Antibody variants against DNA damage-inducible protein I

The target is DNA damage-inducible protein I from Pseudomonadota: MRVEITVAKTQTLPPGALDALAEELTRRLNEHFPDDEAHVSVRYASANNLTVMGKGKEAREQVSHILQETWESADDWFPQ

The starting binder is an antibody Fv, its heavy (HC) and light (LC) chains each numbered sequentially: VH: QITLKESGPTLVKPTQTLTLTCTFSGFYLGAAKIIISWIRQPPGKALEWLASISDDDDKSYNPSLKSRLTVTKDTSKNQVVLTMTNMDPVDTATYYCARQLQKYFGYWGQGTLVTVSS VL: DIQMTQSPSSLSTSVGDRVTITCRASQDIDYYLAWYQQKPGKAPKLLIYDASFRQSGVASRFSGSGSGTDFTFTISSLQPEDVATYFCQQAYSSSPTFGQGTKLEIK

In silico complex, binder last:
């Protein structure tokens, strides 16, 4: 499973946040889809976006849910 | 960590208008659309969704209650306000605000019991 | 409105037992269903979303299955802290609706 995430350049995030998100999301996706190894990339771009390659609509919705949960639990994986 | 807290009166007389405020806070990186919903639960009964509002001011209401409900927001204060007109004793319930996680209610406030009584 | 009917309305069983609760929708809701736990005096807690996926931090003994109109929630081995009321919720329509709940007690 290949997952590509962009974060809008207008957002100011702490250093290392995008790399930490990629690592944590990879871990959570491997747990939820154990038969389909996750490859996650996160980069800045002009807009926020989520692309899930090689999967159908259901998997994209599930990845979107896990992504939101991951962002909203950042205290658990990106403590300052 | 996402937190939500309901505030407002705990006792309201019949025919009066109820105004409840949800104050939310927490660490949320990224661009997830912020949707706050109001759900109530009469004592011993099922949960009932009332209204939702998004950070881009998109609003939705339970059709059976729509004429009595108004939801508004103040993004600068991280507050959502529910107004419910013409309160009746059957509206006695615990009122919750909740943060939507996609299509589901992932984070809830502690709730506030509103009693409607003479 | 989409009606959600739960069965049973209450259940009393022993620690370590397998618990099964069902939820039936009045129409096909695909897999857009959640299960919540609510302890007395507390707000609901999301356990399962999209019929079968555990929310982060939820113990692996909780699981869900089903699609269409018939859905099942399972606790594989009941623990004392699982005493609560359990609700399903459909997320298929723009007007979400909840089941009436199943009260779970320990003998």
């Amino acid at each position: 499973m290949r997952v590509e995430i962009t974060v809008a350049k207008t957002q100011t995030l702490p250093p290392g946040a995008l790399d930490a998100l990629a690592e944590e999301l990879t871990r959570r996706l491997n747990e939820h889809f154990p038969d389909d190894e996750a490859h996650v990339s996160v980069r800045y771009a002009s807009a926020n976006n989520l692309t899930v390659m090689g999967k159908g609509k259901e998997a994209r919705e599930q990845v979107s849910h896990i992504l939101q949960e991951t962002w909203e639990s950042a205290d658990d994986w990106f403590p300052q | 960590q996402i937190t939500l807290k309901e505030s407002g009166p705990t006792l309201v007389k019949p025919t009066q208008t109820l105004t409840l405020t949800c104050t939310f806070s927490g660490f949320y990186l990224g661009a997830a659309k912020i949707i706050i919903s109001w759900i109530r639960q009469p004592p011993g009964k099922a949960l009932e969704w009332l209204a939702s509002i998004s950070d881009d001011d998109d609003k939705s209401y339970n059709p059976s209650l729509k004429s009595r409900l108004t939801v508004t927001k103040d993004t600068s204060k991280n507050q959502v306000v529910l107004t419910m007109t013409n309160m009746d004793p059957v509206d006695t319930a615990t009122y919750y605000c909740a943060r939507q996680l996609q299509k589901y209610f992932g984070y809830w406030g502690q709730g506030t019991l509103v009693t409607v009584s003479s | 409105d989409i009606q959600m009917t739960q069965s049973p309305s209450s259940l009393s069983t022993s620690v370590g037992d397998r618990v099964t609760i069902t939820c039936r929708a009045s129409q096909d809701i695909d897999y857009y269903l959640a299960w919540y736990q609510q302890k007395p005096g507390k707000a609901p807690k999301l356990l399962i979303y999209d019929a079968s996926f555990r929310q982060s931090g939820v113990a692996s003994r909780f699981s869900g299955s089903g699609s269409g109109t018939d859905f099942t929630f399972t606790i594989s081995s009941l623990q004392p802290e699982d005493v609560a009321t359990y609700f399903c919720q459909q997320a298929y329509s723009s007007s979400p609706t909840f089941g009436q709940g199943t009260k779970l007690e320990i003998k």

All structures and binding effects here are computed predictions, not experimental findings.

Round 1. Q: Say we engineer LC Tyr49Ser into the binder. Gain, loss, or no real change in binding? A: A large predicted loss against the starting baseline. The framework tyrosine rests against target His65, whereas the serine variant has no reliable pose. Serine is probably too small to replace the ring.

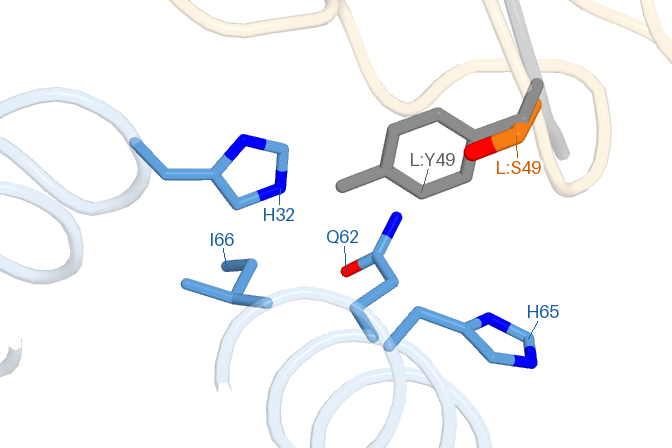
LC Tyr49Ser, with the old side chain gray, the new one orange, and target His32, Gln62, His65 and Ile66 blue. In every panel, a dashed line is a polar contact in that particular model; the text counts only contacts that most of the models share.

Round 2. Q: Is binding worse or better with HC Phe27Leu? A: Worse, by prediction. This CDR-H1 phenylalanine lies against target Ala74, and the variant cannot be placed with confidence. Leucine is also hydrophobic, so the ring's size or shape may matter.

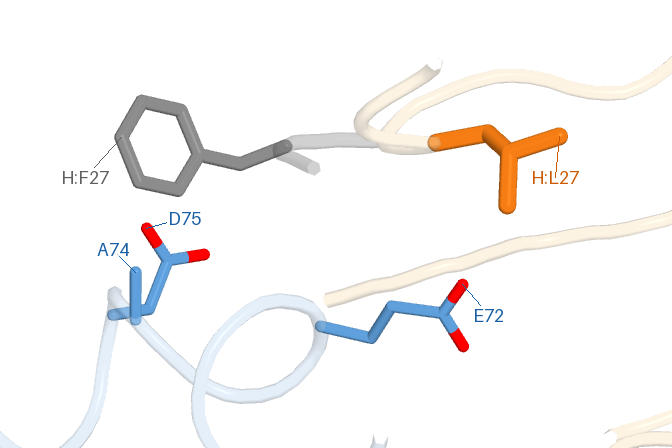
HC Phe27Leu laid onto the baseline pose, with target Glu72, Ala74 and Asp75.

Round 3. Q: Would HC Gly30Ser/Tyr104Phe hurt how this binder sticks to the target? A: Yes, it's predicted to hurt badly. HC Gly30 only grazes target Gln11 and Trp71, as HC Tyr104 in CDR-H3 does target His65. The variant's pose is uncertain, and such faint contacts neither explain the loss nor single out an edit.

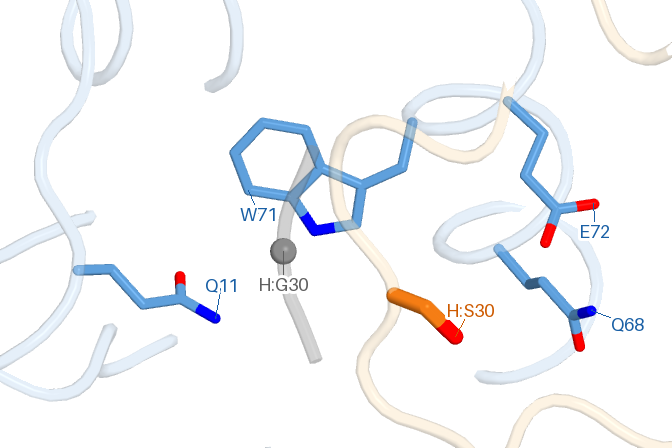
HC Gly30Ser laid onto the baseline pose, with target Gln11, Gln68, Trp71 and Glu72.

Round 4. Q: Could HC Tyr104Phe/LC Gln55Leu give the binder a tighter hold? A: No, a far looser hold is expected, with no dependable pose. LC Gln55 in CDR-L2 hydrogen-bonds to target His65 and Glu69, which leucine's side chain cannot do. Yet this round and the previous one both remove the HC Tyr104 hydroxyl, so either edit could be responsible.

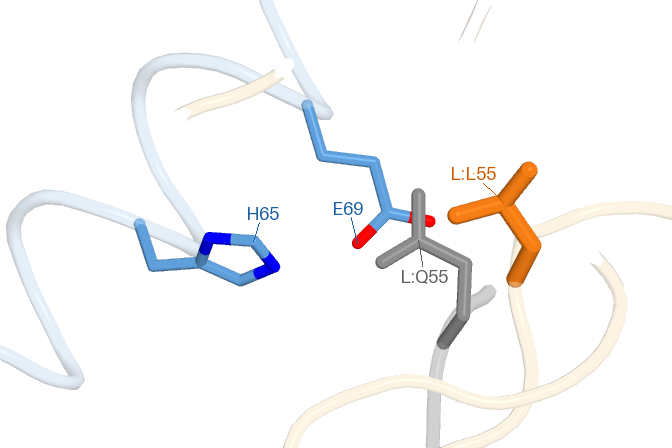
LC Gln55Leu beside target His65 and Glu69.

Round 5. Q: Before I put LC Tyr32Arg on the order sheet, does it hurt binding? A: Yes, predicted binding suffers. The CDR-L1 tyrosine hydrogen-bonds to target Glu61. Arginine could in principle pair with that acid, but no convincing pose emerges, suggesting that geometry matters more here than opposite charge.

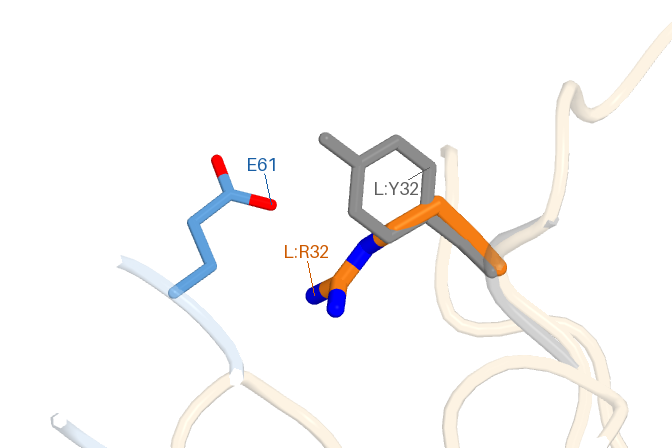
LC Tyr32Arg laid onto the baseline pose, with target Glu61.

Round 6. Q: Say we introduce HC Leu29Ile/Ala32Phe. Gain, loss, or no real change? A: A predicted gain, and both CDR-H1 edits enter the baseline. HC Phe32 keeps alanine's contact with target Gln68 and also reaches Leu67. HC position 29 trades packing against target Leu13 and Trp71 for a backbone hydrogen bond to Gln11, while HC Tyr28 picks up target Ala74. Covering more of the target helix plausibly helps, though neither edit is tested alone.

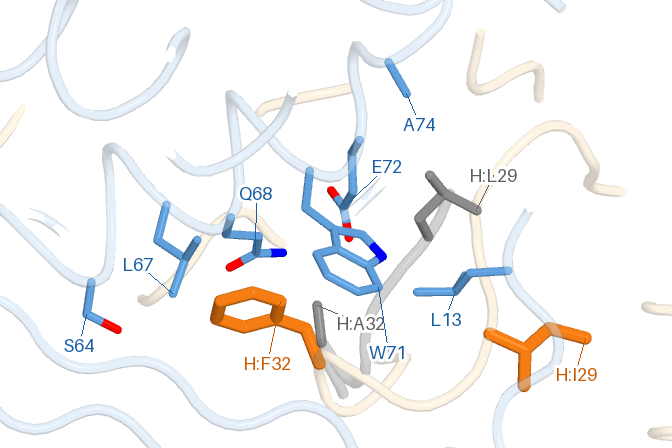
HC Leu29Ile/Ala32Phe among target residues including Leu13, Leu67, Gln68 and Trp71.

Round 7. Q: Is binding worse or better with LC Tyr49Asp/Phe53Asn? A: Far worse, as modelled. LC Tyr49 sits against target His65, and LC Phe53 in CDR-L2 against target Gln62. The variant has no trustworthy pose, perhaps because small polar groups cannot supply the broad surfaces of those rings.

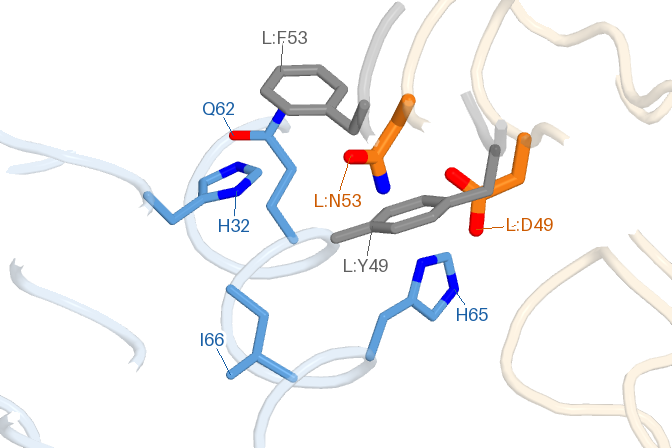
LC Tyr49Asp/Phe53Asn with target His32, Gln62, His65 and Ile66.

Round 8. Q: Would LC Tyr32His/Tyr49Thr hurt how the binder sticks? A: Yes, it's predicted to hurt greatly. LC Tyr32 touches and hydrogen-bonds to target Glu61, while LC Tyr49 meets target His65. The shorter replacements may not reach, but the pose is unresolved and their effects cannot be separated.

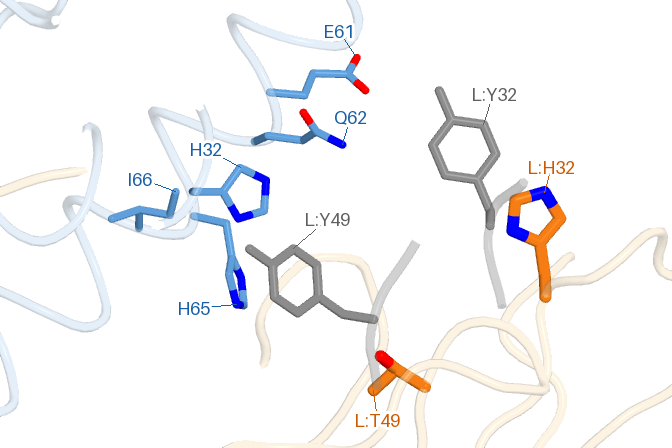
LC Tyr32His/Tyr49Thr with target His32, Glu61, Gln62, His65 and Ile66.

Round 9. Q: Could LC Phe53Thr tighten the hold? A: No, the computed hold is much looser. Replacing the ring that leans on target Gln62 is enough to leave the pose in doubt. As with asparagine in round 7, a small polar side chain seems a poor substitute.

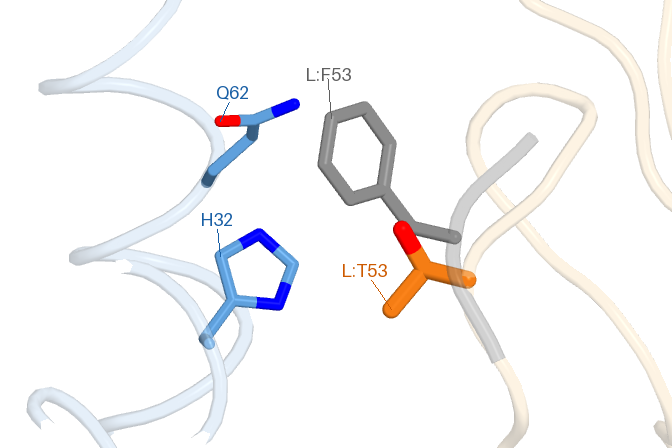
LC Phe53Thr beside target His32 and Gln62.

Round 10. Q: Before I order HC Ala31Leu, does it hurt binding? A: No, it's predicted to help, and it joins the baseline. Alanine only brushes target Asn48 and Trp71, whereas leucine settles against both and against Val7. The added nonpolar bulk apparently fills spare room, outweighing the loss of HC Ile29's backbone hydrogen bond to target Gln11.

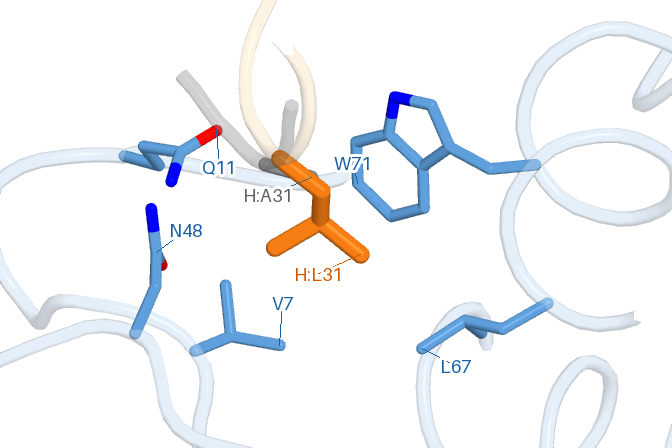
HC Ala31Leu with target Val7, Gln11, Asn48, Leu67 and Trp71.

Round 11. Q: Say we build in HC Gln100Lys. Gain, loss, or no real change? A: No real change is predicted, so the baseline keeps glutamine. Either residue at this CDR-H3 position hydrogen-bonds to target Gln68 through its backbone, which likely explains the tolerance.

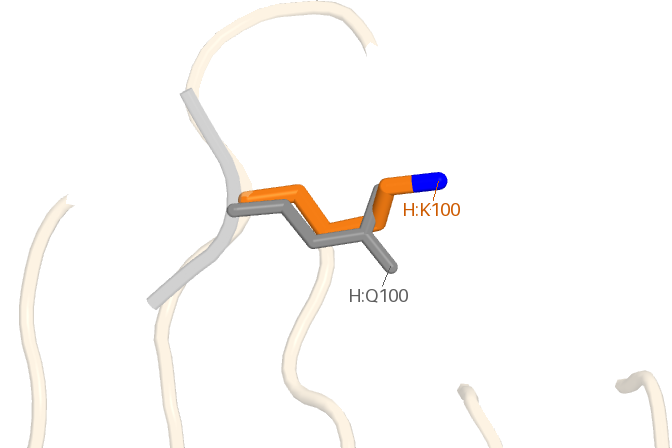
A close view of HC Gln100Lys, with no target residue near enough to draw.

Round 12. Q: Is binding worse or better with HC Ile29Leu/LC Pro96Ala? A: Better, by prediction, and both edits carry forward. Isoleucine by now only skims target Gln11 and Trp71, while the restored leucine nestles against Val7 and Trp71. Nearby, HC Phe27 and Tyr28 gain backbone hydrogen bonds to target Trp71 and Gln11, respectively. HC Tyr28 lets go of target Ala74 and Asp75, and HC Leu31 exchanges target Trp71 for Asn49. Leucine's shape may suit this loop better. LC position 96 in CDR-L3 has no lasting target contact before or after, but could contribute indirectly.

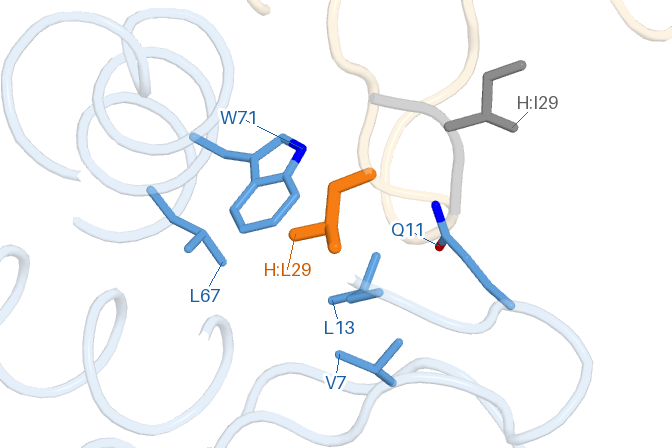
HC Ile29Leu, the old binder laid onto the new pose, with target Val7, Gln11, Leu13, Leu67 and Trp71.

Round 13. Q: Would HC Tyr28Asp/Tyr107Asp hurt how the binder sticks? A: Yes, it's expected to hurt severely. HC Tyr107 in CDR-H3 lies against target Glu72, and aspartate puts a probably repulsive negative charge beside that acid. HC position 28 also loses its backbone hydrogen bond to target Gln11, as does HC Phe27 to target Trp71, so both edits may contribute.

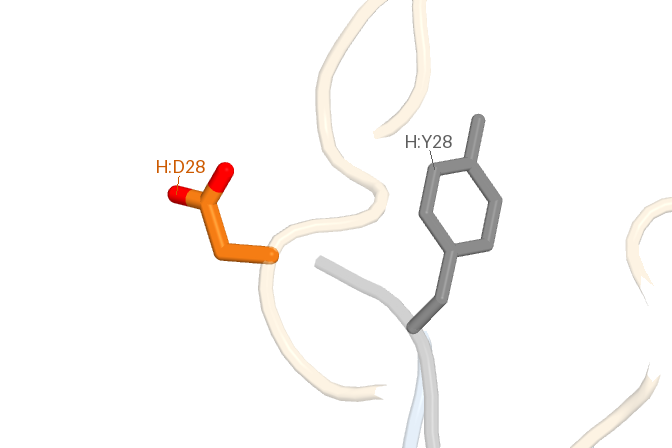
HC Tyr28Asp, the old binder laid onto the new pose, with no target residue near enough to draw.

Round 14. Q: Could HC Gly30Pro/LC Tyr49Pro give a tighter hold? A: No, the modelled hold is looser. HC Pro30 touches target Gln11, but the position's backbone hydrogen bond moves from there to Asn48. HC Phe27 and Tyr28 lose their backbone bonds, and HC Leu29 leaves target Val7. LC Pro49 still meets target His65, now joined by LC Phe53, and new hydrogen bonds link HC Gln102 to target Ser64's backbone and LC Tyr32 to target Lys57. The disturbed CDR-H1, the missing aromatic ring, or both may outweigh these additions.

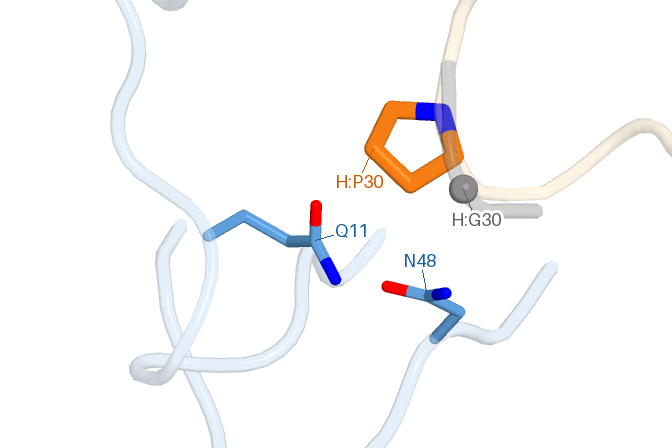
HC Gly30Pro beside target Gln11 and Asn48.

Round 15. Q: Before HC Tyr104Ile goes on the order sheet, does it hurt binding? A: Yes, predicted binding suffers greatly. Isoleucine presses against target His65, which tyrosine hardly reaches, yet HC Phe27 and Tyr28 lose their backbone bonds and HC Leu31 parts from target Asn49. Together with the phenylalanine variants of rounds 3 and 4, this suggests that tyrosine supports the binding arrangement indirectly.

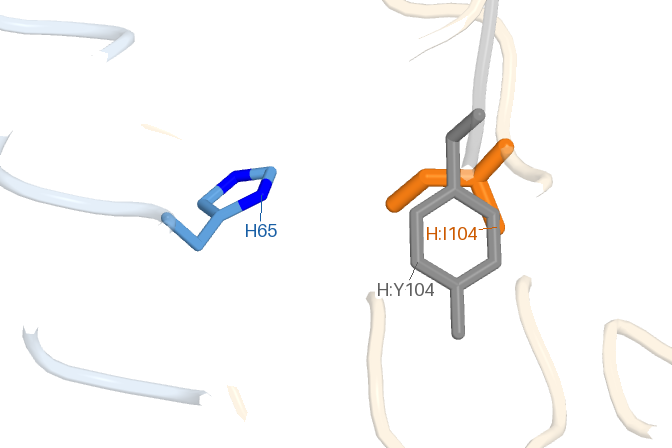
HC Tyr104Ile beside target His65.

The best design overall is the baseline from round 12, predicted to bind far better than the start. With HC position 29 back at leucine, it differs only by HC Ala31Leu/Ala32Phe and LC Pro96Ala.

Its sequence is: VH: QITLKESGPTLVKPTQTLTLTCTFSGFYLGLFKIIISWIRQPPGKALEWLASISDDDDKSYNPSLKSRLTVTKDTSKNQVVLTMTNMDPVDTATYYCARQLQKYFGYWGQGTLVTVSS VL: DIQMTQSPSSLSTSVGDRVTITCRASQDIDYYLAWYQQKPGKAPKLLIYDASFRQSGVASRFSGSGSGTDFTFTISSLQPEDVATYFCQQAYSSSATFGQGTKLEIK

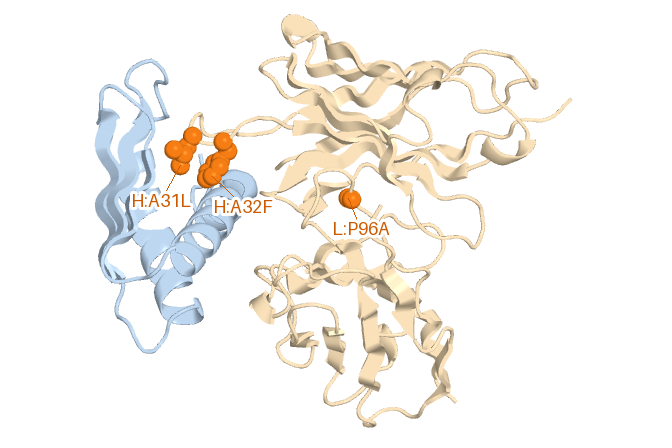
The final complex, with the target pale blue, the binder pale orange, and side chains that differ from the start as orange spheres.

What does this target want from a binder? In CDR-H1, the predictions favor sizeable hydrophobic side chains: HC Phe27 against target Pro14 and Trp71, HC Leu29 against target Val7 and Trp71, HC Leu31 against target Asn48 and Asn49, and HC Phe32 against target Leu67 and Gln68. They also favor a loop shape that allows backbone hydrogen bonds to target Gln11 and Trp71.

Along the target's helix, they favor aromatic rings at LC 49 and 53, facing target His65 and Gln62, and hydrogen bonds from LC Tyr32 to target Glu61 and from LC Gln55 to target His65 and Glu69. HC Arg99 forms a salt bridge with target Glu72, and HC Leu101 and Gln102 engage target His65 and Gln68, though no round tests these positions.

The predictions weigh against shrinking the interface rings, placing an acid near target Glu72, or replacing HC Tyr104 despite its slight contact. HC Gly30 also looks safest left alone, although that evidence comes only from paired edits.